# Designing a minibinder against pseudouridine synthase

The target is a pseudouridine synthase from Thermodesulfobacteriota.

Target sequence: HDPQGRPTVLDCLTAEMRRNRVYPVGRLDYFSEGLLLLTNDGELAQHLMHPRHHQPKIYDVLVRGTVPAAALATMRRGMTLAEGEHLRPVEVESRLQANGHTRLRMVLHQGVNRQIRRMCRDLGLTILRLKRIRLGPLGLGDLPVGECRFLSAAETAALLQAAEIRRS

Starting binder: MRRTAYGLGPDGENYVLILYARQGDDEALRRAFDATLDAMERAIRENFGPEERERLIALLDELSSRPPEEVFRAAREFFARLRRR

Predicted structure:
Amino acid sequence: HDPQGRPTVLDCLTAEMRRNRVYPVGRLDYFSEGLLLLTNDGELAQHLMHPRHHQPKIYDVLVRGTVPAAALATMRRGMTLAEGEHLRPVEVESRLQANGHTRLRMVLHQGVNRQIRRMCRDLGLTILRLKRIRLGPLGLGDLPVGECRFLSAAETAALLQAAEIRRS
Amino acid sequence: MRRTAYGLGPDGENYVLILYARQGDDEALRRAFDATLDAMERAIRENFGPEERERLIALLDELSSRPPEEVFRAAREFFARLRRR
Repeated sequence: HDPQGRPTVLDCLTAEMRRNRVYPVGRLDYFSEGLLLLTNDGELAQHLMHPRHHQPKIYDVLVRGTVPAAALATMRRGMTLAEGEHLRPVEVESRLQANGHTRLRMVLHQGVNRQIRRMCRDLGLTILRLKRIRLGPLGLGDLPVGECRFLSAAETAALLQAAEIRRS
Repeated sequence: MRRTAYGLGPDGENYVLILYARQGDDEALRRAFDATLDAMERAIRENFGPEERERLIALLDELSSRPPEEVFRAAREFFARLRRR
């Protein structure tokens, strides 16, 4: 409590820190877990979210049971969702696990809302886990669950280039 | 020409980080915010020394009769200039 109400050095530092507060880019509720980007860089966030600068995303999807070859072929060929959206071909690799479930690695090149969930719904597949492991040039790597890290200079430069942002 | 301490982008003003997030894990998100605060504190220690502190104090003294919003605006400009060095 400051009875004078005058801003102090500490008040100014606190305000500066608040102004630089980070926020998530994108929405976590579209996937169960995985890579979430955070930044206070408004231009970067705006460009990454804009359809013109859509970044490829890679997902690790755990599906109950086996996945028929026909379902994989449909994903790879490009399918039309029940709601009418025409999807671009999806790169997908499939690996049946010893527990009887299937792990899919899927590369998406478009930003259709809840795309993987809607694809699996229409193909009769049950998703057990949906994990984003890559956003454009950024990979999750060895980062443990619940932990964060800052981007390297090289990663930052790659992201800015991918978002078509020029900085001095 | 100052090197960023940790977590600042190429312009020296911004942070970019990734989090291994899970739905419902608000603690992980809070830890990411705390990491950013820690990085800001380190950057301040590295770029905001006794000379810079004295200059800010002098600025605040100079503006002692001004509305707080004007004082905060001047401080923001002060920090922006400091980051450009």

Every structure and outcome here reflects how a predictive model sees the interface, and none comes from an experiment.

## The strand and its neighbours

The first variant combines p.Tyr6Leu, p.Ile18Asp, p.Leu19Trp and p.Gln23Asp. In the binder's strand, Ile18 lies against target Leu35, Leu143 and Arg149, and Leu19 pairs its backbone with target Leu36. In the loops, Tyr6 touches target Phe150 and Gln23 hydrogen-bonds to target Ser32. By the model, this variant is less likely to bind than the start. It docks differently: Leu6 pairs with target Arg149, Trp19 only grazes the target, and neither aspartate holds a contact. A charge facing leucines is one plausible cause.

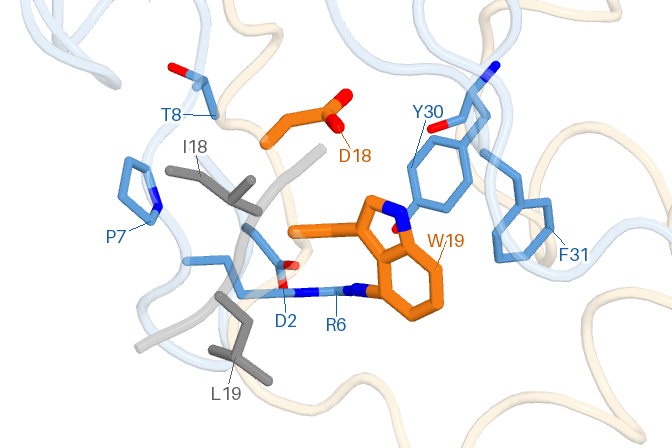
Substitutions p.Ile18Asp and p.Leu19Trp near target Pro7, Tyr30 and Phe31, with the old binder laid onto the new pose, old side chains gray, new ones orange and target residues blue. The close-ups each come from a single predicted structure, whose polar contacts are dashed; the text follows the consensus of the predictions, so the two can differ.

Next, p.Ile18Leu alone rearranges the side chain facing target Leu35 and Leu143. Binding becomes far less likely by the model, which cannot place the binder reliably. Since size and hydrophobicity hardly change, isoleucine's β-branched shape, well suited to strands, probably matters.

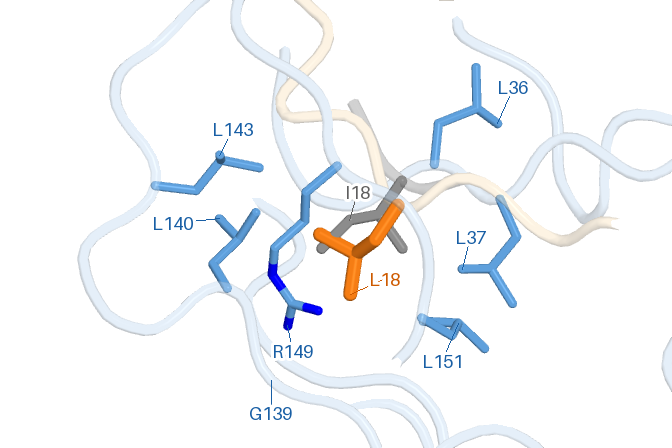
Substitution p.Ile18Leu among target Leu37, Leu143 and Arg149.

In the third helix, p.Arg76Gln removes a positive charge lying against target Arg19. The model finds this variant far less likely to bind. Gln76 merely brushes target Glu16 and Arg19, and binder Leu17, Phe48 and Leu60 lose some packing. Relieving repulsion would ordinarily help, and the contacts do not readily explain so large a drop.

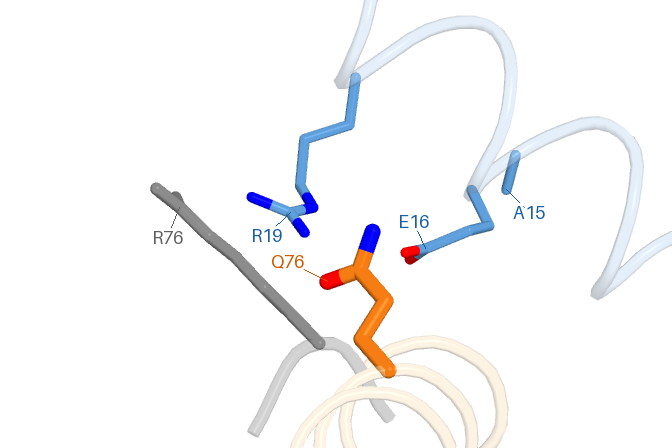
Substitution p.Arg76Gln beside target Ala15, Glu16 and Arg19.

Another variant carries p.Arg3Ala, p.Ala21Leu, p.Arg22Lys and p.Gln23Arg. Binder Arg3 has no stable partner. Just after the strand, Ala21 touches target Leu28 and Leu36, Arg22 meets target Glu33 and Val145, and Gln23 bonds to the backbone of target Ser32. This combination is more likely to bind, by the model, and becomes the current lead. Leu21 rests on target Leu28, Lys22 forms a salt bridge with target Glu33, and Arg23 hydrogen-bonds to the target backbone at Leu28 and Asp29 while lying against Tyr30. The pose also shifts, bringing binder Leu29 onto target Phe31. The new polar bonds may anchor the loop, though this variant cannot separate the substitutions.

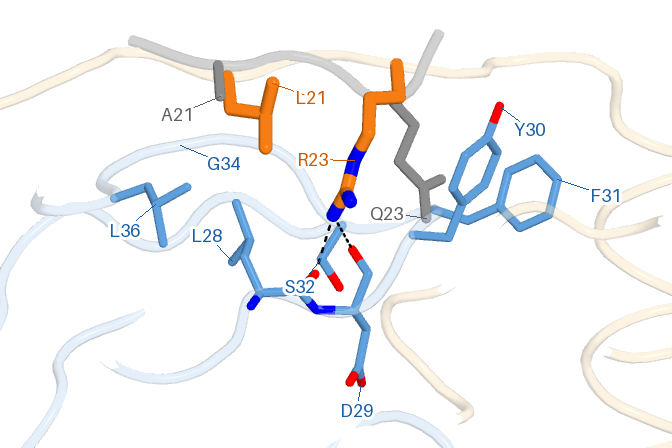
Substitutions p.Ala21Leu and p.Gln23Arg near target Leu28, Asp29 and Tyr30.

On that background come p.Leu19Tyr, p.Leu37Thr and p.Glu62Arg. Binder Leu19 touches target Leu38 and Cys148, while binder Leu37 and Glu62 meet target Arg114 and Arg27, respectively. The variant is predicted to be far less likely to bind, and its placement is uncertain. Tyrosine could crowd the strand, or the new arginine could repel target Arg27.

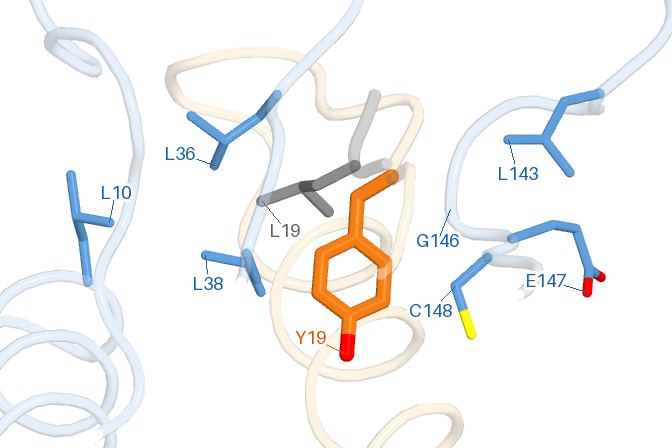
Substitution p.Leu19Tyr near target Leu36, Leu38 and Cys148.

Just before the strand, p.Tyr15Gln replaces a residue that contacts target Val22, Asn40 and Phe150. The model rates binding more likely, making this the current lead. Gln15 keeps the hydrogen bonds to target Thr39 and Asn40 and adds backbone pairing with the latter, while binder Val16 regains target Thr39 and Leu44. The slimmer side chain seems to let this end of the strand seat better.

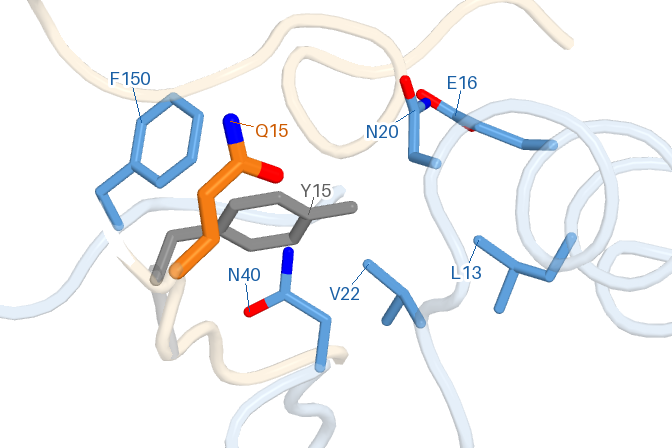
Substitution p.Tyr15Gln beside target Val22, Asn40 and Phe150.

## The loop after the strand and the helical face

Substitutions p.Leu21Pro, p.Lys22Arg, p.Arg23Gly and p.Ser64Ala alter the loop that holds target Leu28, Asp29 and Glu33, along with a serine bonded to target Asp29 and Tyr30. By the model, binding is far less likely, and no dependable pose emerges. Proline lacks an amide hydrogen and glycine has no side chain, so the loop plausibly loses its hydrogen bonds.

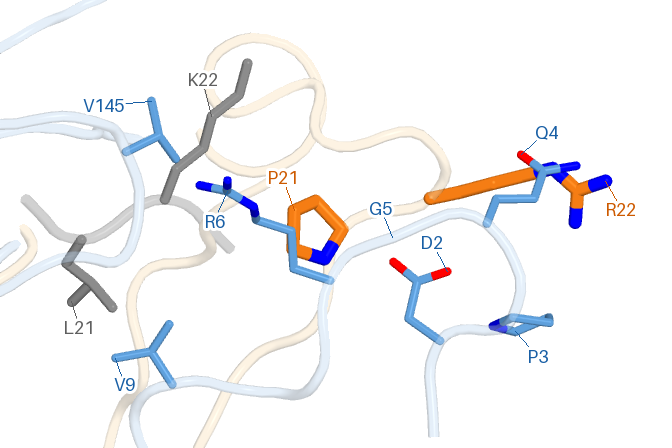
Substitutions p.Leu21Pro and p.Lys22Arg, laid onto the earlier design's pose, near target Arg6, Val9 and Val145.

The next set is p.Leu8Met, p.Ile18Val, p.Phe33Val and p.Pro67Lys. Binder Leu8 skims the surface, Ile18 meets target Leu35 and Leu143, Phe33 lies against target Tyr30 and Phe31, and Pro67 touches that same tyrosine. The model judges the variant less likely to bind. Val18 keeps its backbone pairing but loses target Leu143, and Val33 loses target Tyr30. Lys67 retains its contact, and Met8 has none. Both valines may simply be too short.

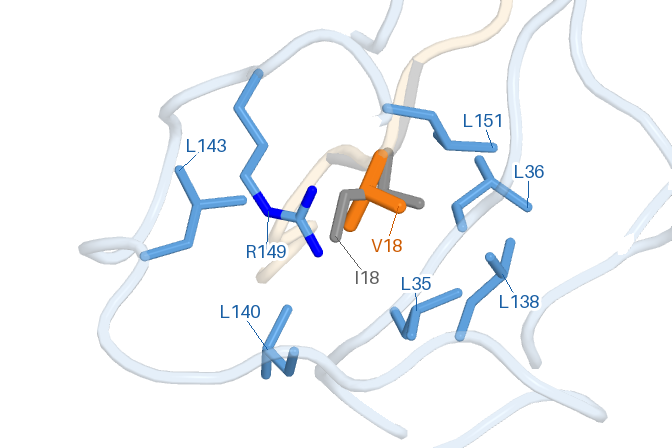
Substitution p.Ile18Val among target Leu35, Leu143 and Arg149.

With p.Thr4Met, p.Arg45His and p.Ser65Trp, the residues replaced are a threonine grazing target Phe150, an arginine salt-bridged to target Glu85 and a serine touching target Arg27. Binding is about as likely as before, by the model, so the current lead stays. Met4 is free, His45 hydrogen-bonds to target Glu83 and Glu85, and Trp65 spreads across target Pro24, Arg27, Leu28 and Leu36. Binder Arg23 and Ser64 lose their bonds to target Asp29, perhaps cancelling the gains.

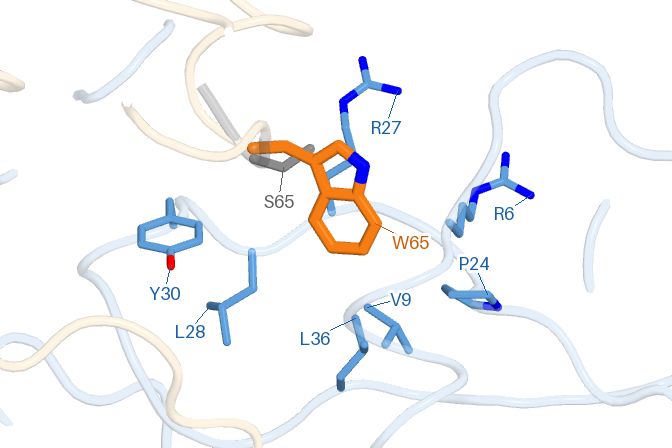
Substitution p.Ser65Trp near target Pro24, Arg27, Leu28 and Leu36.

Now take p.Gly7Val, p.Leu21Ser, p.Arg23Asn and p.Arg30Asp. Binder Gly7 has no regular partner, Leu21 and Arg23 engage the target from Leu28 to Tyr30, and binder Arg30 rests on target Phe31 near target Arg117. This variant is far less likely to bind, according to the model, which offers no trustworthy pose. Shorter polar residues may fail to hold the loop in place, although the other substitutions could contribute.

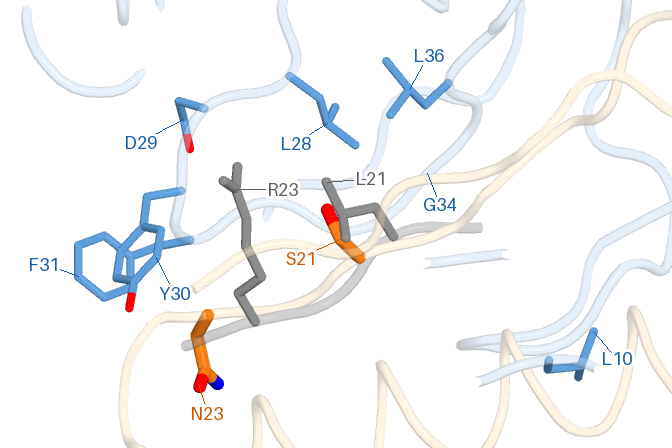
Substitutions p.Leu21Ser and p.Arg23Asn beside target Leu28, Asp29 and Tyr30.

## Along the strand and at its ends

Among p.Met1His, p.Ile18Glu, p.Asp26Ser and p.Arg66Met, the strand substitution faces target Leu35 and Leu143. Binder Met1 touches target Val9, while Asp26 and Arg66 make only glancing contacts. The predicted chance of binding falls sharply, with no reliable placement. A carboxylate in the hydrophobic site is the likeliest explanation.

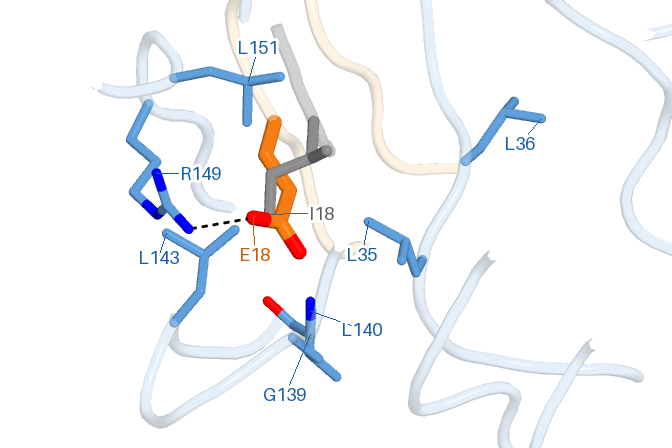
Substitution p.Ile18Glu among target Leu35, Leu140 and Leu143.

The following variant has p.Ala5Glu, p.Val16Pro, p.Asp34Leu and p.Arg45Leu. Binder Ala5 scarcely reaches the target, Val16 sits against target Thr39, Leu44 and Leu151, and Asp34 and Arg45 form salt bridges with target Arg117 and Glu85, respectively. By the model, it is less likely to bind. Glu5 finds no partner, the leucines cannot keep the bridges, and Pro16 retains only target Leu151. Binder Gln15 also loses its bonds to target Thr39 and Asn40, suggesting that proline distorts the entry to the strand.

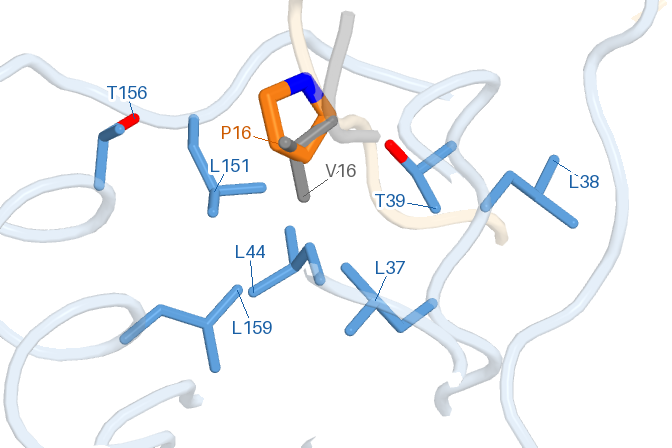
Substitution p.Val16Pro near target Thr39, Leu44 and Leu151.

Alone, p.Lys22Arg restores the original residue where lysine contacts target Glu33 and Val145. The model considers the reversion less likely to bind. Arg22 keeps both contacts and the salt bridge, although binder Leu19 loses target Gly146. Lysine is thus preferred, for reasons the contacts leave unclear.

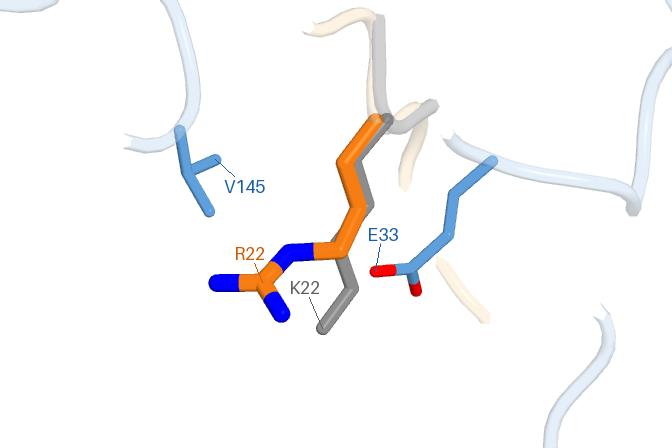
Substitution p.Lys22Arg beside target Glu33 and Val145.

Then come p.Leu17Tyr, p.Arg23Phe and p.Arg66Gln. Binder Leu17 lies among target Val22, Leu38, Arg149 and Phe150, Arg23 bonds to the target backbone, and Arg66 brushes target Tyr30. The modelled likelihood of binding is essentially unchanged, and the variant is not kept. Tyr17 adds target Met17, Phe23 trades hydrogen bonds for packing along target Pro7 to Val9, and Gln66 stays peripheral. Extra packing may offset the lost polar contacts, which include binder Asp34's salt bridge.

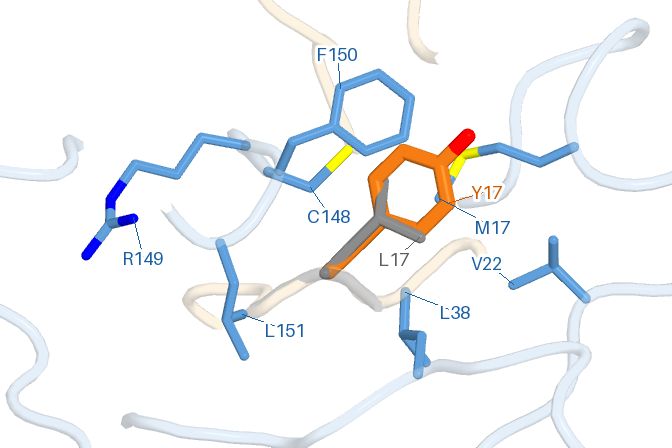
Substitution p.Leu17Tyr among target Met17, Val22, Leu38 and Phe150.

Substitutions p.Tyr6Gln, p.Ile18Lys, p.Asp26Tyr and p.Phe33Ile arrive together. Binder Tyr6 touches target Arg19, Ile18 occupies its leucine-lined site, Asp26 skims target Phe31, and Phe33 meets target Tyr30 and Phe31. Binding is far less likely in the model's view, and the pose is unresolved. Lysine's charge probably suits the hydrophobic site no better than an acid's, though its effect is not isolated.

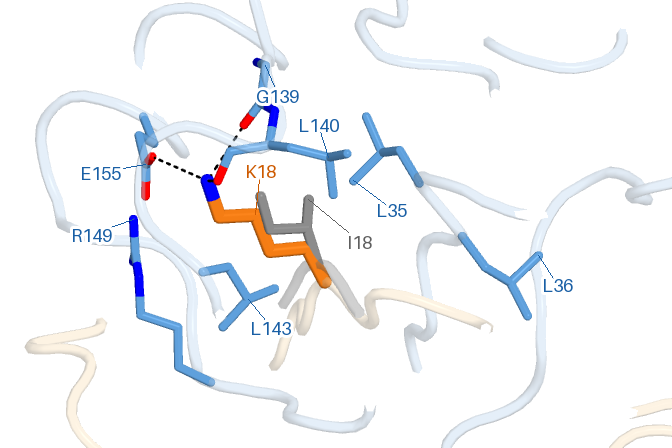
Substitution p.Ile18Lys near target Leu35, Leu143 and Arg149.

## The helices and the target's charged patches

With p.Gly7Val, p.Val16Tyr, p.Arg30Trp and p.Ser65Tyr, every replacement is bulkier. Binder Gly7 is unengaged, Val16 contacts target Thr39, Leu44 and Leu151, Arg30 touches target Phe31, and Ser65 touches target Arg27. The result is less likely to bind, by the model. Each new residue gains partners: Val7 bonds to target Asn20 and Tyr16 to target Asp41, while Trp30 reaches target Ile127 and Tyr65 target Leu28. However, binder Gln15 loses its backbone pairing with target Asn40, and binder Arg45 and Asp61 lose salt bridges. Those losses may outweigh the added surface.

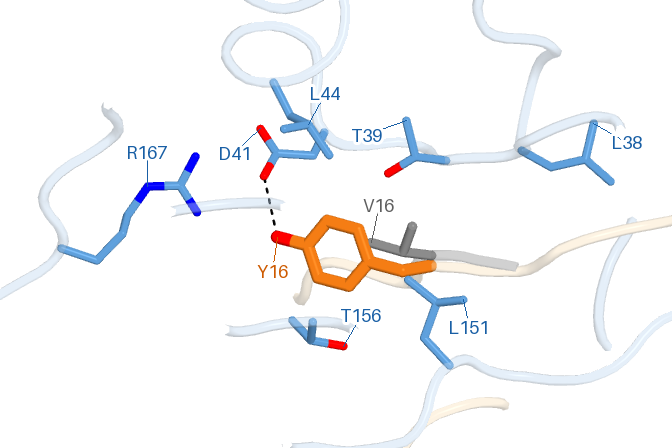
Substitution p.Val16Tyr near target Asp41, Leu44, Leu151 and Thr156.

Another combination is p.Ala5Val, p.Glu41Leu and p.Ser65Ala. Binder Ala5 grazes target Glu16 and Asn20, and Ser65 touches target Arg27. Binder Glu41 bonds to target Asn113 and Arg118 but also sits beside the target's acidic Glu83 and Glu85. By the model, this variant is more likely to bind, and it becomes the current lead. Val5 reaches target Phe150, Leu41 lies against target Glu83 and Arg118, and Ala65 keeps its contact. Binder Arg45 swaps its salt bridge for a hydrogen bond to the backbone of target Glu83, and binder Asp61 takes up target Asn113. Less repulsion and more nonpolar packing could both help, but no single substitution can be credited.

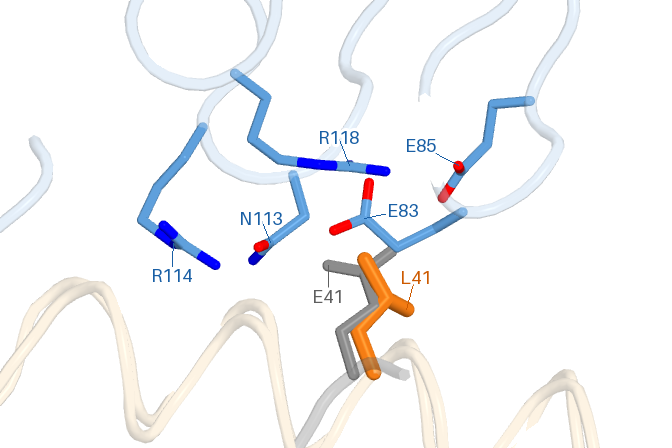
Substitution p.Glu41Leu among target Glu83, Glu85, Asn113 and Arg118.

## The whole interface

That last variant is the best overall and, by the model, far more likely to bind than the start, with a confidently predicted interface. It carries p.Arg3Ala, p.Ala5Val, p.Tyr15Gln, p.Ala21Leu, p.Arg22Lys, p.Gln23Arg, p.Glu41Leu and p.Ser65Ala.

Final binder: MRATVYGLGPDGENQVLILYLKRGDDEALRRAFDATLDAMLRAIRENFGPEERERLIALLDELSARPPEEVFRAAREFFARLRRR

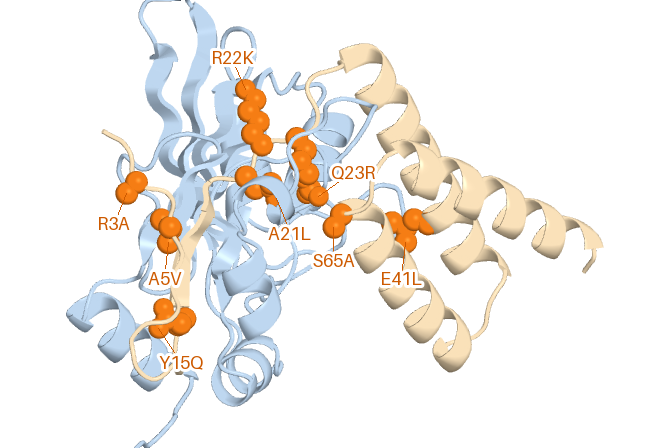
The final complex, with the target pale blue, the binder pale orange and side chains that differ from the start as orange spheres.

The predictions favor a binder strand at positions 16 to 20 that pairs its backbone with the target on both sides, at target Leu36 and Leu38 and along target Gly146 to Leu151. Its side chains are best kept hydrophobic: valine at 16, leucine at 17 (where tyrosine seems tolerated), isoleucine at 18 and leucine at 19. Position 18 has the firmest evidence, since even leucine fares far worse. Binder Tyr20 makes extensive contacts but is never varied.

At the strand's ends, the model prefers glutamine to tyrosine at 15 and lysine to arginine at 22, opposite target Glu33. Support for binder Leu21 and Arg23 in the loop, Phe33 against the target's aromatic rings and Leu41 beside its glutamates comes only from combined substitutions. The predictions argue against charge at 18, proline or tyrosine at 16, aromatic rings at 19, and proline, glycine or small polar residues in the loop at 21 and 23, again on evidence from combinations. They show no benefit from extra bulk that costs existing hydrogen bonds.